Biochemist: How does an antibody grip a largely helical surface where greasy side chains lie beside charged ones? That is the problem posed by this sulfurtransferase TusA family protein.

The target is: MGEIRVDVRGETCPVPLVEMRKAVKKASPGDIIEIVGTHPASKKEIPMAAHALAIKIISDEQIGDEWKIILQR

The starting antibody Fv is: VH: QVQLQQSGPRLVRPSQTLSLTCAISGDSVGAIGAPWSWIRQSPSRGLEWLGRTFILLIVWNDYAVSVKSRITVNPDTSRNQFTLQLNSVTPEDTALYYCARHVPTSSFQVMAYWGQGTLVTVSS VL: QSALTQPASVSGSPGQSITISCTGTSSDIGGYDSVSWYQQHPDKAPKVLLYDVSKRPSGVSSRFSGSKSGNTASLTISGLQAEDQADYHCSSSTDSFEYVFGGGTKLTVL

Backbone model:
């Protein structure tokens, strides 16, 4: 089980989704993808993309002004 | 109620590009989280999923490995349709082609709305 | 691309129950509770019969039921009727973001 970290703090649309897509394509089945960011719209959009791709959302948390979403490929 | 209407040529020569259109009524191709697929059916291979598109700020595409080097699926929000282009066709691409809209389930998706089908023959 | 294995044909008499199997791997049926079944009458597009292994859309008879064990999914049709004569296809999500279908099963009602 591998782990991919994506840091999109300070980035705005569409960069967080573009980086999510890159990570999803790079990951192997079972890999953990950790995404950290600050853009509020992307915190809503990343889970929508994961659902459309049938990617499991392990956690979806707000930590102060930052958020962290953990996906499993 | 969602309806999918297919159009495109029925005869394509080998080495050319197969192009099909799926026009959508009762929904938008840009509906958030709603994937759209192309599927084909032949006596030798049965049903074969070819690829999918959906729009969420950017366009997301996934294609079957068997056709990935030759296929493009494009959404068109202005015409409310999505298209299939399959390059470098051979007689093995002869099939009945369908478009379909996915409907989300609690954890997955199911291809719930299908177009009427377009029989495409690839021959000289 | 027939990654899922179905029997080519099955038959039954009216009133009987029949079961159609669909076998894959841990990368599809075994790993995903996304198995769907489609009924296809001649010259018609496939119609969703079951989704998420065992769930029925509105309007589908309770005579159709589904289950999964390991890498094998099953469609059971009880109280077989003449109009059940059709092709039946299984499908699953995969680890590669694809959907795969079985080769299809022709059901004949004798």
């Amino acid at each position: 089980m591998g782990e991919i970290r994506v840091d999109v703090r300070g980035e705005t649309c569409p960069v967080p989704l573009v980086e999510m897509r890159k990570a999803v394509k790079k990951a192997s089945p079972g890999d953990i993808i950790e995404i950290v960011g600050t853009h509020p719209a992307s915190k809503k959009e990343i889970p929508m993309a994961a659902h459309a791709l049938a990617i499991k959302i392990i956690s979806d948390e707000q930590i102060g002004d930052e958020w962290k979403i953990i996906l499993q490929r | 109620q969602v309806q999918l209407q297919q159009s495109g040529p029925r005869l394509v020569r080998p080495s050319q590009t197969l192009s099909l259109t799926c026009a959508i009524s009762g929904d938008s191709v840009g509906a958030i989280g709603a994937p759209w697929s192309w599927i084909r059916q032949s006596p030798s291979r049965g049903l074969e999923w070819l690829g999918r598109t959906f729009i969420l700020l950017i366009v997301w595409n996934d294609y079957a490995v068997s056709v990935k080097s030759r296929i493009t699926v494009n959404p068109d929000t202005s015409r409310n349709q999505f298209t299939l282009q399959l390059n470098s066709v051979t007689p093995e691409d002869t099939a009945l082609y369908y478009c379909a809209r996915h409907v989300p389930t609690s954890s997955f998706q199911v291809m719930a709305y299908w177009g009427q089908g377009t029989l495409v023959t690839v021959s000289s | 691309q027939s990654a899922l294995t179905q029997p080519a044909s099955v038959s039954g008499s009216p009133g009987q129950s029949i079961t159609i199997s669909c076998t894959g791997t841990s990368s599809d049926i075994g790993g995903y509770d996304s198995v769907s079944w489609y009924q296809q009458h001649p010259d018609k597009a496939p119609k969703v019969l079951l989704y998420d292994v065992s769930k029925r859309p509105s309007g589908v008879s309770s005579r159709f039921s589904g289950s999964k064990s390991g890498n094998t999914a099953s469609l059971t049709i009880s109280g077989l009727q003449a109009e059940d004569q059709a092709d039946y296809h299984c499908s699953s999500s995969t680890d590669s973001f694809e959907y795969v279908f079985g080769g299809g099963t022709k059901l004949t009602v004798l």

Structural biologist: It has to cover the nonpolar groups without leaving buried charges unpartnered. All structures and binding changes here are computed, not measured. Numbering runs sequentially along each chain, and residues without a heavy-chain or light-chain label are the target's.

Biochemist: What does heavy-chain V59W do?

Structural biologist: It comes out far behind the start in the prediction. Heavy-chain Val59, in CDR-H2, makes a backbone hydrogen bond to Arg21. The tryptophan mutant cannot be placed reliably, so excess bulk is only a possible explanation.

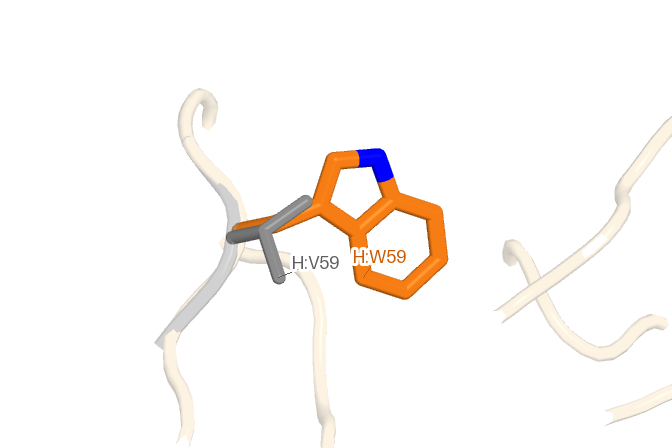
Heavy-chain V59W, old side chain gray and new orange, with no target residue (blue in close-ups) near enough to draw. In every panel, a dashed line is a polar contact in that particular model; a bond that most other predictions lack is treated as absent in the text.

Biochemist: And light-chain D95Y?

Structural biologist: The prediction is essentially unchanged, so the start remains the working design. Either residue at this CDR-L3 position rests against Pro29 and bonds to Arg73 through its backbone, which may explain the tolerance.

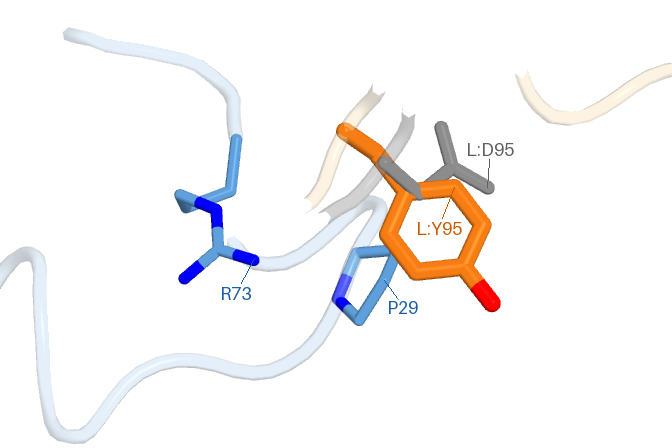
Light-chain D95Y beside target Pro29 and Arg73.

Biochemist: What about heavy-chain P35F+T105Q?

Structural biologist: That pair is expected to hurt. Phenylalanine meets Ala52 as proline does, and heavy-chain position 105 has no lasting contact either way. Heavy-chain Asn61 gains a backbone bond to Lys25, but heavy-chain Trp60 loses Leu17. Neither swap can be blamed alone.

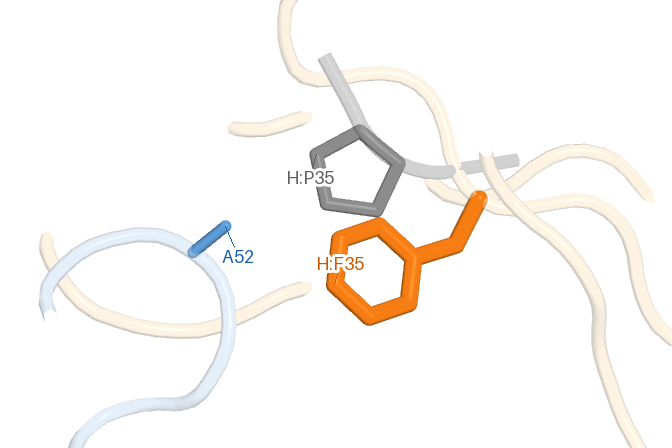
Heavy-chain P35F beside target Ala52.

Biochemist: How does heavy-chain L57S fare?

Structural biologist: It comes out far ahead in the prediction and becomes the working design. In CDR-H2, leucine lies against Cys13, Leu17 and Glu45. Serine sits against Cys13 and Pro14 and hydrogen-bonds to Glu45 through both backbone and side chain. A small hydroxyl plausibly suits that carboxylate better than a hydrocarbon does. Nearby, the backbone bond to Arg21 passes from heavy-chain Val59 to heavy-chain Asn61.

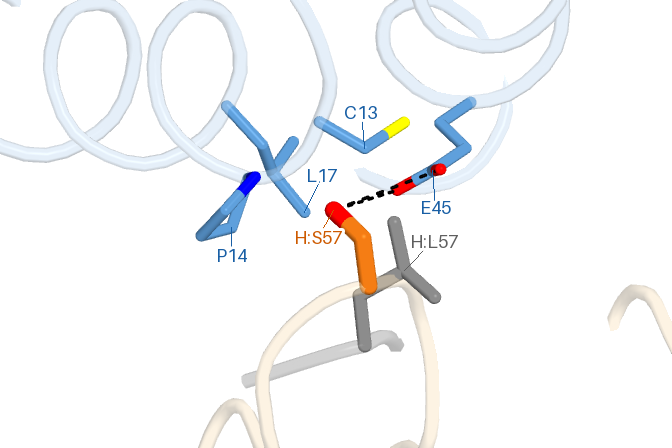
Heavy-chain L57S among target Cys13, Pro14, Leu17 and Glu45.

Biochemist: And heavy-chain S107T?

Structural biologist: No real change is predicted, and serine stays. Both residues only graze His51 from CDR-H3, so the extra methyl seems to have little to do.

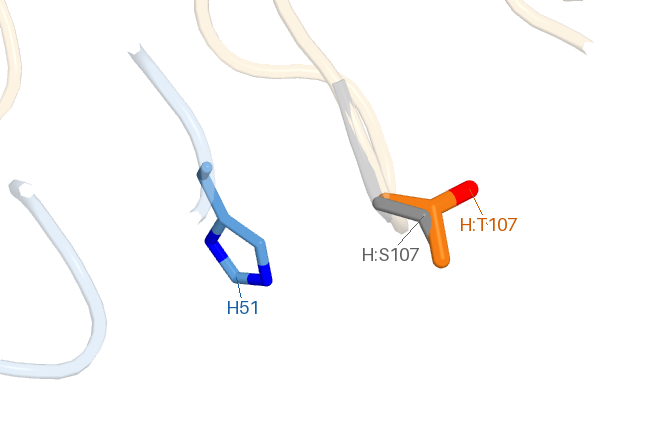
Heavy-chain S107T near target His51.

Biochemist: What of heavy-chain S57K+Q109N with light-chain F97Y?

Structural biologist: This mutant falls far behind in the prediction. Lysine forms a salt bridge with Glu45 but gives up serine's hydrogen bonds and Pro14 contact. Asparagine trades packing against Ala52 for bonds to the His51 and Ala52 backbone, and tyrosine loses Leu53. The cause is not isolated, but the new charge pair does not rescue the combination.

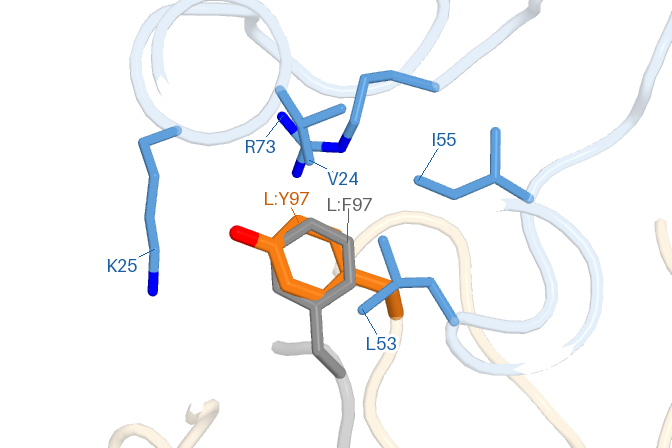
Light-chain F97Y among target Val24, Lys25, Leu53, Ile55 and Arg73.

Biochemist: And heavy-chain F54L+F108N+Q109T?

Structural biologist: Together they are expected to help, and all three enter the working design. Leucine only brushes Met48 and Ala52, and asparagine Ala54, where the rings sit more firmly. Threonine contacts His51 in place of glutamine's Ala52, while light-chain Tyr99 gains a hydrogen bond to the Ala52 backbone. Smaller side chains may let the loops settle differently, though no single swap earns the credit.

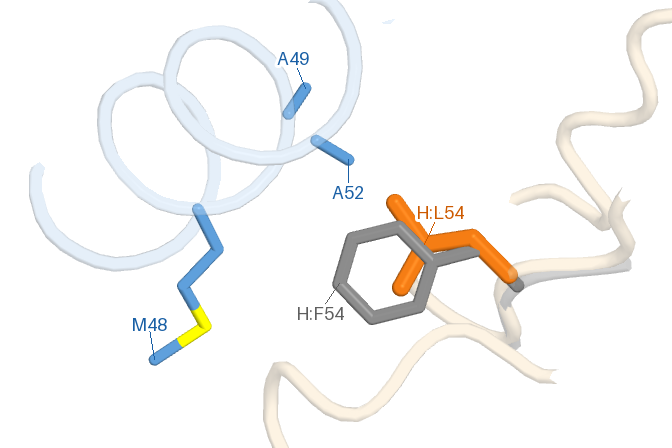
Heavy-chain F54L near target Met48, Ala49 and Ala52.

Biochemist: What happens with heavy-chain I32L+R52G+L54V?

Structural biologist: They are expected to hurt badly. Heavy-chain position 32 keeps Met48, but glycine removes arginine's hydrogen bond to the Ala52 backbone, and valine makes no stable contact. Light-chain Tyr99 also loses its bond to Ala52. New CDR-H3 bonds to His51 apparently cannot compensate.

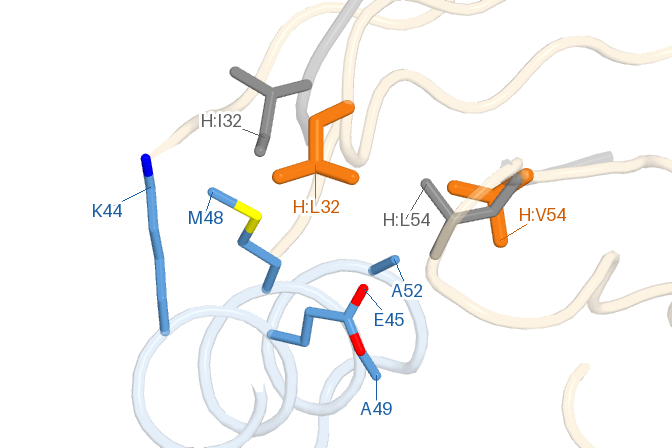
Heavy-chain I32L+L54V near target Lys44, Glu45, Met48, Ala49 and Ala52.

Biochemist: And heavy-chain S107T with light-chain F97L?

Structural biologist: The prediction is level, so neither is kept. Threonine still skims His51, while leucine loses Val24 but retains Leu53, Ile55 and Arg73. An aromatic ring seems dispensable there.

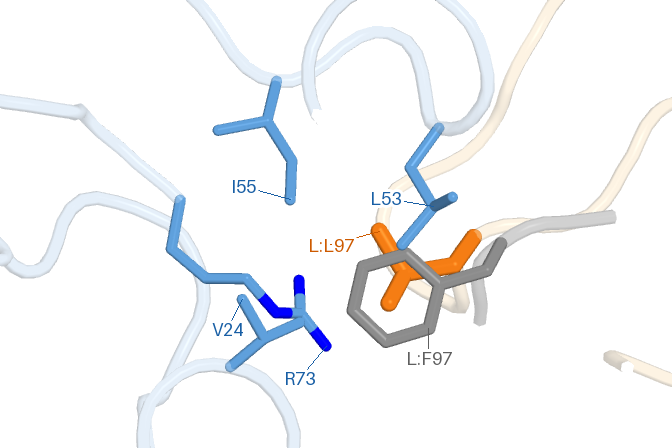
Light-chain F97L among target Val24, Leu53, Ile55 and Arg73.

Biochemist: How about heavy-chain L54F+W60F+N108G?

Structural biologist: It comes out behind in the prediction. Heavy-chain Phe54 regains its hold on Met48 and Ala52, but the smaller ring at heavy-chain position 60 loses Met20 and Leu53, and glycine merely grazes His51. The light-chain Tyr99 bond goes too. Reduced hydrophobic coverage may contribute.

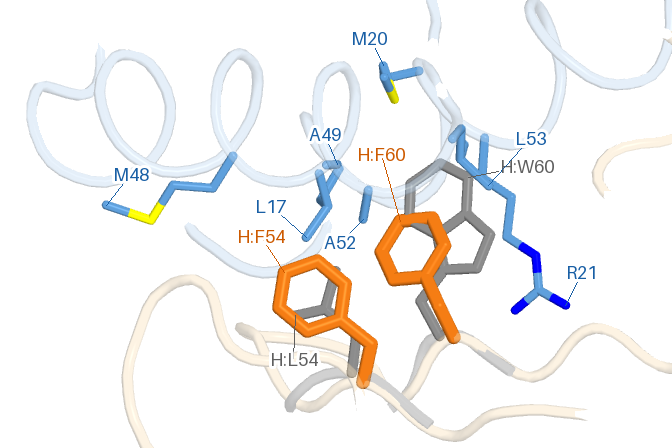
Heavy-chain L54F+W60F with target residues including Leu17, Met20, Met48 and Leu53.

Biochemist: And heavy-chain W60Y?

Structural biologist: This swap is expected to hurt. Tryptophan spans Leu17, Met20, Arg21, Ala49 and Leu53, whereas tyrosine reaches only Leu17 and Arg21. Heavy-chain Asp62 gains a salt bridge to Arg21, yet the broad indole appears more valuable, probably because it bridges both helical stretches.

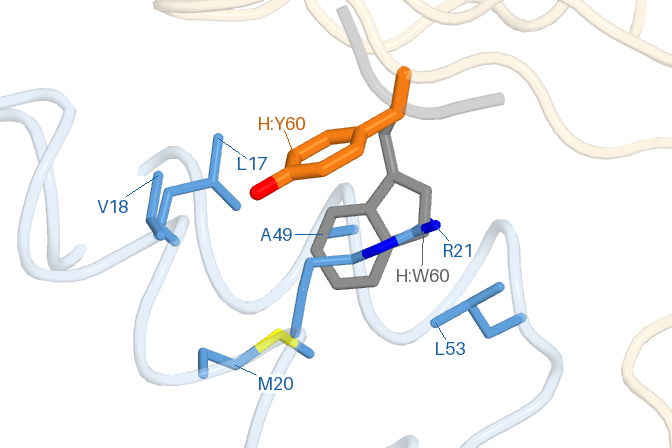
Heavy-chain W60Y with target residues including Leu17, Met20, Arg21, Ala49 and Leu53.

Biochemist: What does heavy-chain L56K+W60F+N108S do?

Structural biologist: It lands far behind in the prediction, with no trustworthy model of the complex. Heavy-chain Leu56 normally nestles against Leu17, Glu45, Met48 and Ala49. Burying a charge there while shrinking the tryptophan could be costly, but there are no new contacts to check that against.

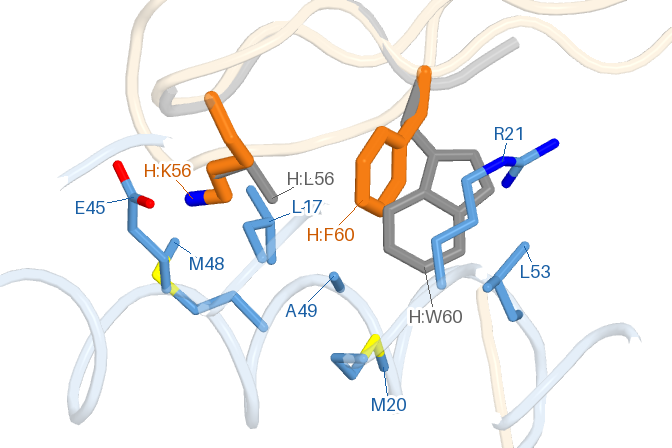
Heavy-chain L56K+W60F with target residues including Leu17, Glu45, Met48 and Ala49.

Biochemist: And heavy-chain L56G+S57G+S106R?

Structural biologist: The prediction puts it far behind. The glycines keep only glancing contacts, losing leucine's packing and serine's bonds to Glu45, and they may also loosen the loop. Arginine, like the serine it replaces, hardly reaches His51.

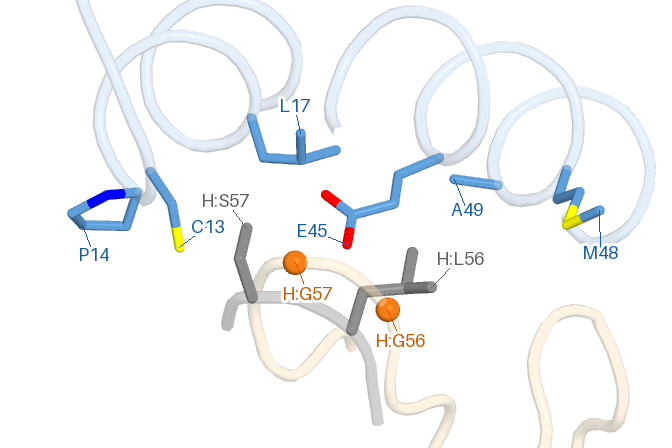
Heavy-chain L56G+S57G with target residues including Cys13, Pro14, Glu45 and Met48.

Biochemist: What about heavy-chain I32L alone?

Structural biologist: It is predicted to be neutral and is not kept. Both isomers lean on Met48 from CDR-H1. That suggests the large loss with heavy-chain I32L+R52G+L54V involves one or both of the other swaps.

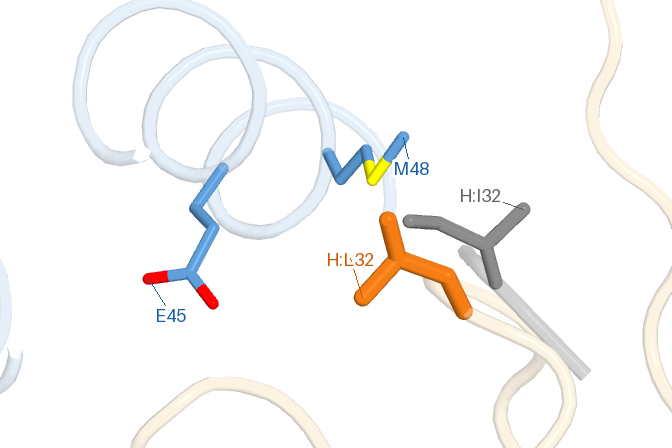
Heavy-chain I32L near target Glu45 and Met48.

Biochemist: And light-chain F97I?

Structural biologist: It roughly ties in the prediction, so phenylalanine stays. Isoleucine holds Leu53 and Arg73 while releasing Val24 and Ile55, contacts that apparently add little.

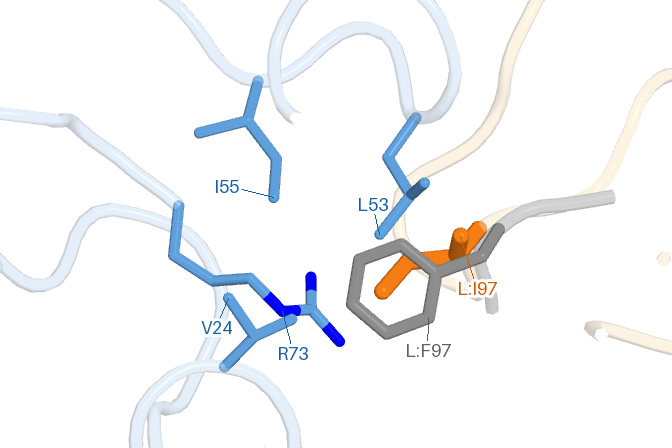
Light-chain F97I among target Val24, Leu53, Ile55 and Arg73.

Biochemist: How does heavy-chain S57L+I58V with light-chain F97Y fare?

Structural biologist: It is expected to hurt greatly. Leucine forfeits the hydrogen bonds to Glu45, and valine loses isoleucine's close fit against Pro14, Leu17 and Arg21. Tyrosine adds bonds to Arg73 and the Val24 backbone without saving the mutant. This fits serine's earlier advantage, though the other swaps may contribute.

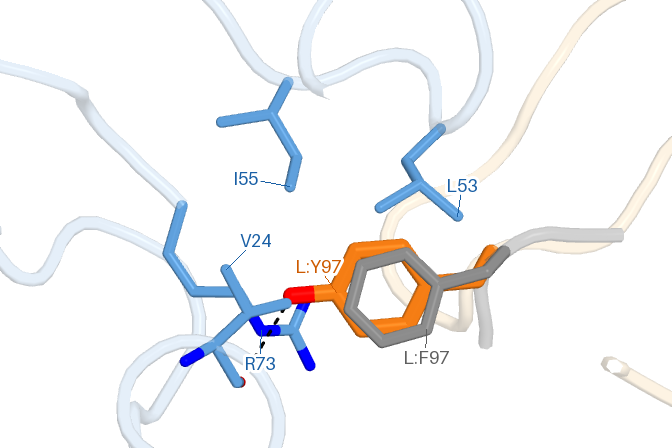
Light-chain F97Y among target Val24, Leu53, Ile55 and Arg73.

Biochemist: And heavy-chain T109N with light-chain F97L?

Structural biologist: The prediction hardly moves, and the working design stands. Asparagine exchanges packing against His51 for bonds to the His51 and Ala52 backbone, while leucine drops Val24 and Leu53. New hydrogen bonds may only repay the cost of displacing water.

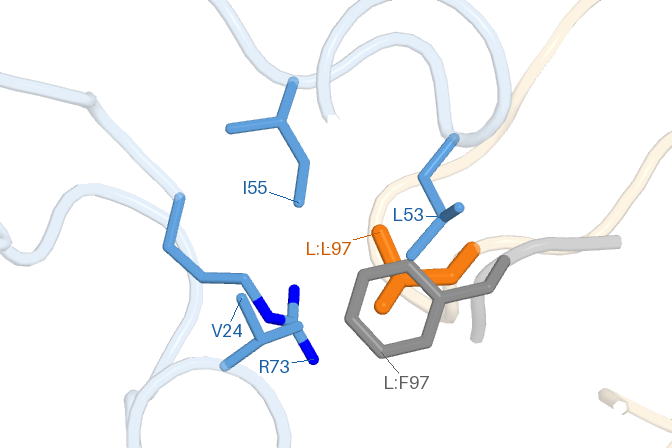
Light-chain F97L near target Val24, Leu53, Ile55 and Arg73.

Biochemist: What about heavy-chain P35A with light-chain F97I?

Structural biologist: This pair comes out ahead in the prediction, and both are kept. Alanine loses proline's faint touch on Ala52, and isoleucine again holds Leu53 and Arg73. Among other shifts, heavy-chain Trp60 gains Val24, heavy-chain Leu54 settles on Ala52, and heavy-chain Ile32 moves from Met48 to Glu45. Since the light-chain swap alone is neutral, alanine or the pairing is probably responsible, though the direct contacts do not explain why.

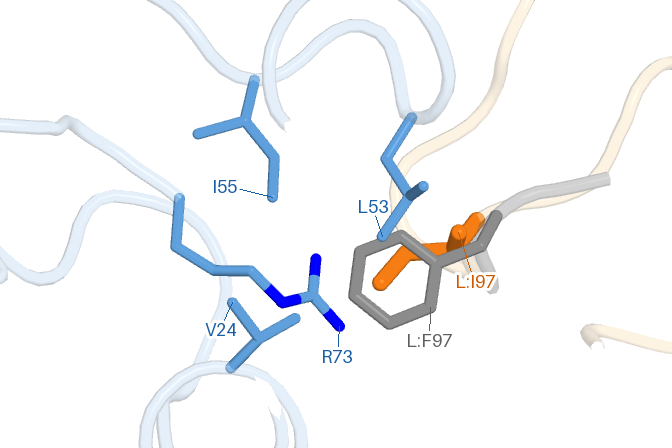
Light-chain F97I near target Val24, Leu53, Ile55 and Arg73.

Biochemist: Which design ranks highest overall?

Structural biologist: The one carrying heavy-chain P35A+F54L+L57S+F108N+Q109T and light-chain F97I. It comes out far ahead of the start in the prediction, with a confidently modelled interface.

Its sequence is: VH: QVQLQQSGPRLVRPSQTLSLTCAISGDSVGAIGAAWSWIRQSPSRGLEWLGRTLILSIVWNDYAVSVKSRITVNPDTSRNQFTLQLNSVTPEDTALYYCARHVPTSSNTVMAYWGQGTLVTVSS VL: QSALTQPASVSGSPGQSITISCTGTSSDIGGYDSVSWYQQHPDKAPKVLLYDVSKRPSGVSSRFSGSKSGNTASLTISGLQAEDQADYHCSSSTDSIEYVFGGGTKLTVL

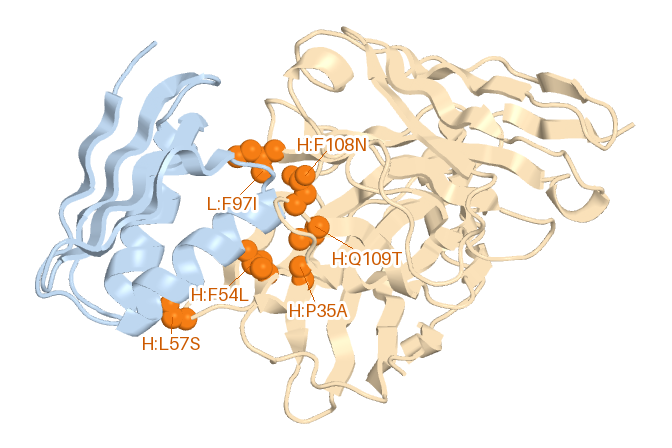
The final complex, target pale blue and binder pale orange, with side chains that differ from the start as orange spheres.

Biochemist: So what does this target want from a binder?

Structural biologist: The predictions favor an interface carried by CDR-H2. Heavy-chain Ser57 offers Glu45 a small hydrogen-bonding partner, and heavy-chain Trp60 spreads a broad ring across the hydrophobic patch around Leu17 and Leu53. Combined swaps suggest, less directly, keeping aliphatic heavy-chain Leu56 and Ile58, along with the bonds from heavy-chain Arg52 and light-chain Tyr99 to the target's Ala52 backbone.

They also favor the smaller heavy-chain Leu54, Asn108 and Thr109 as a set, and heavy-chain Ala35 alongside light-chain Ile97. That light-chain position tolerates phenylalanine or leucine too. They disfavor leucine at heavy-chain position 57, tryptophan at 59 and smaller rings at 60, as well as combinations that put lysine or glycine at heavy-chain position 56 or 57.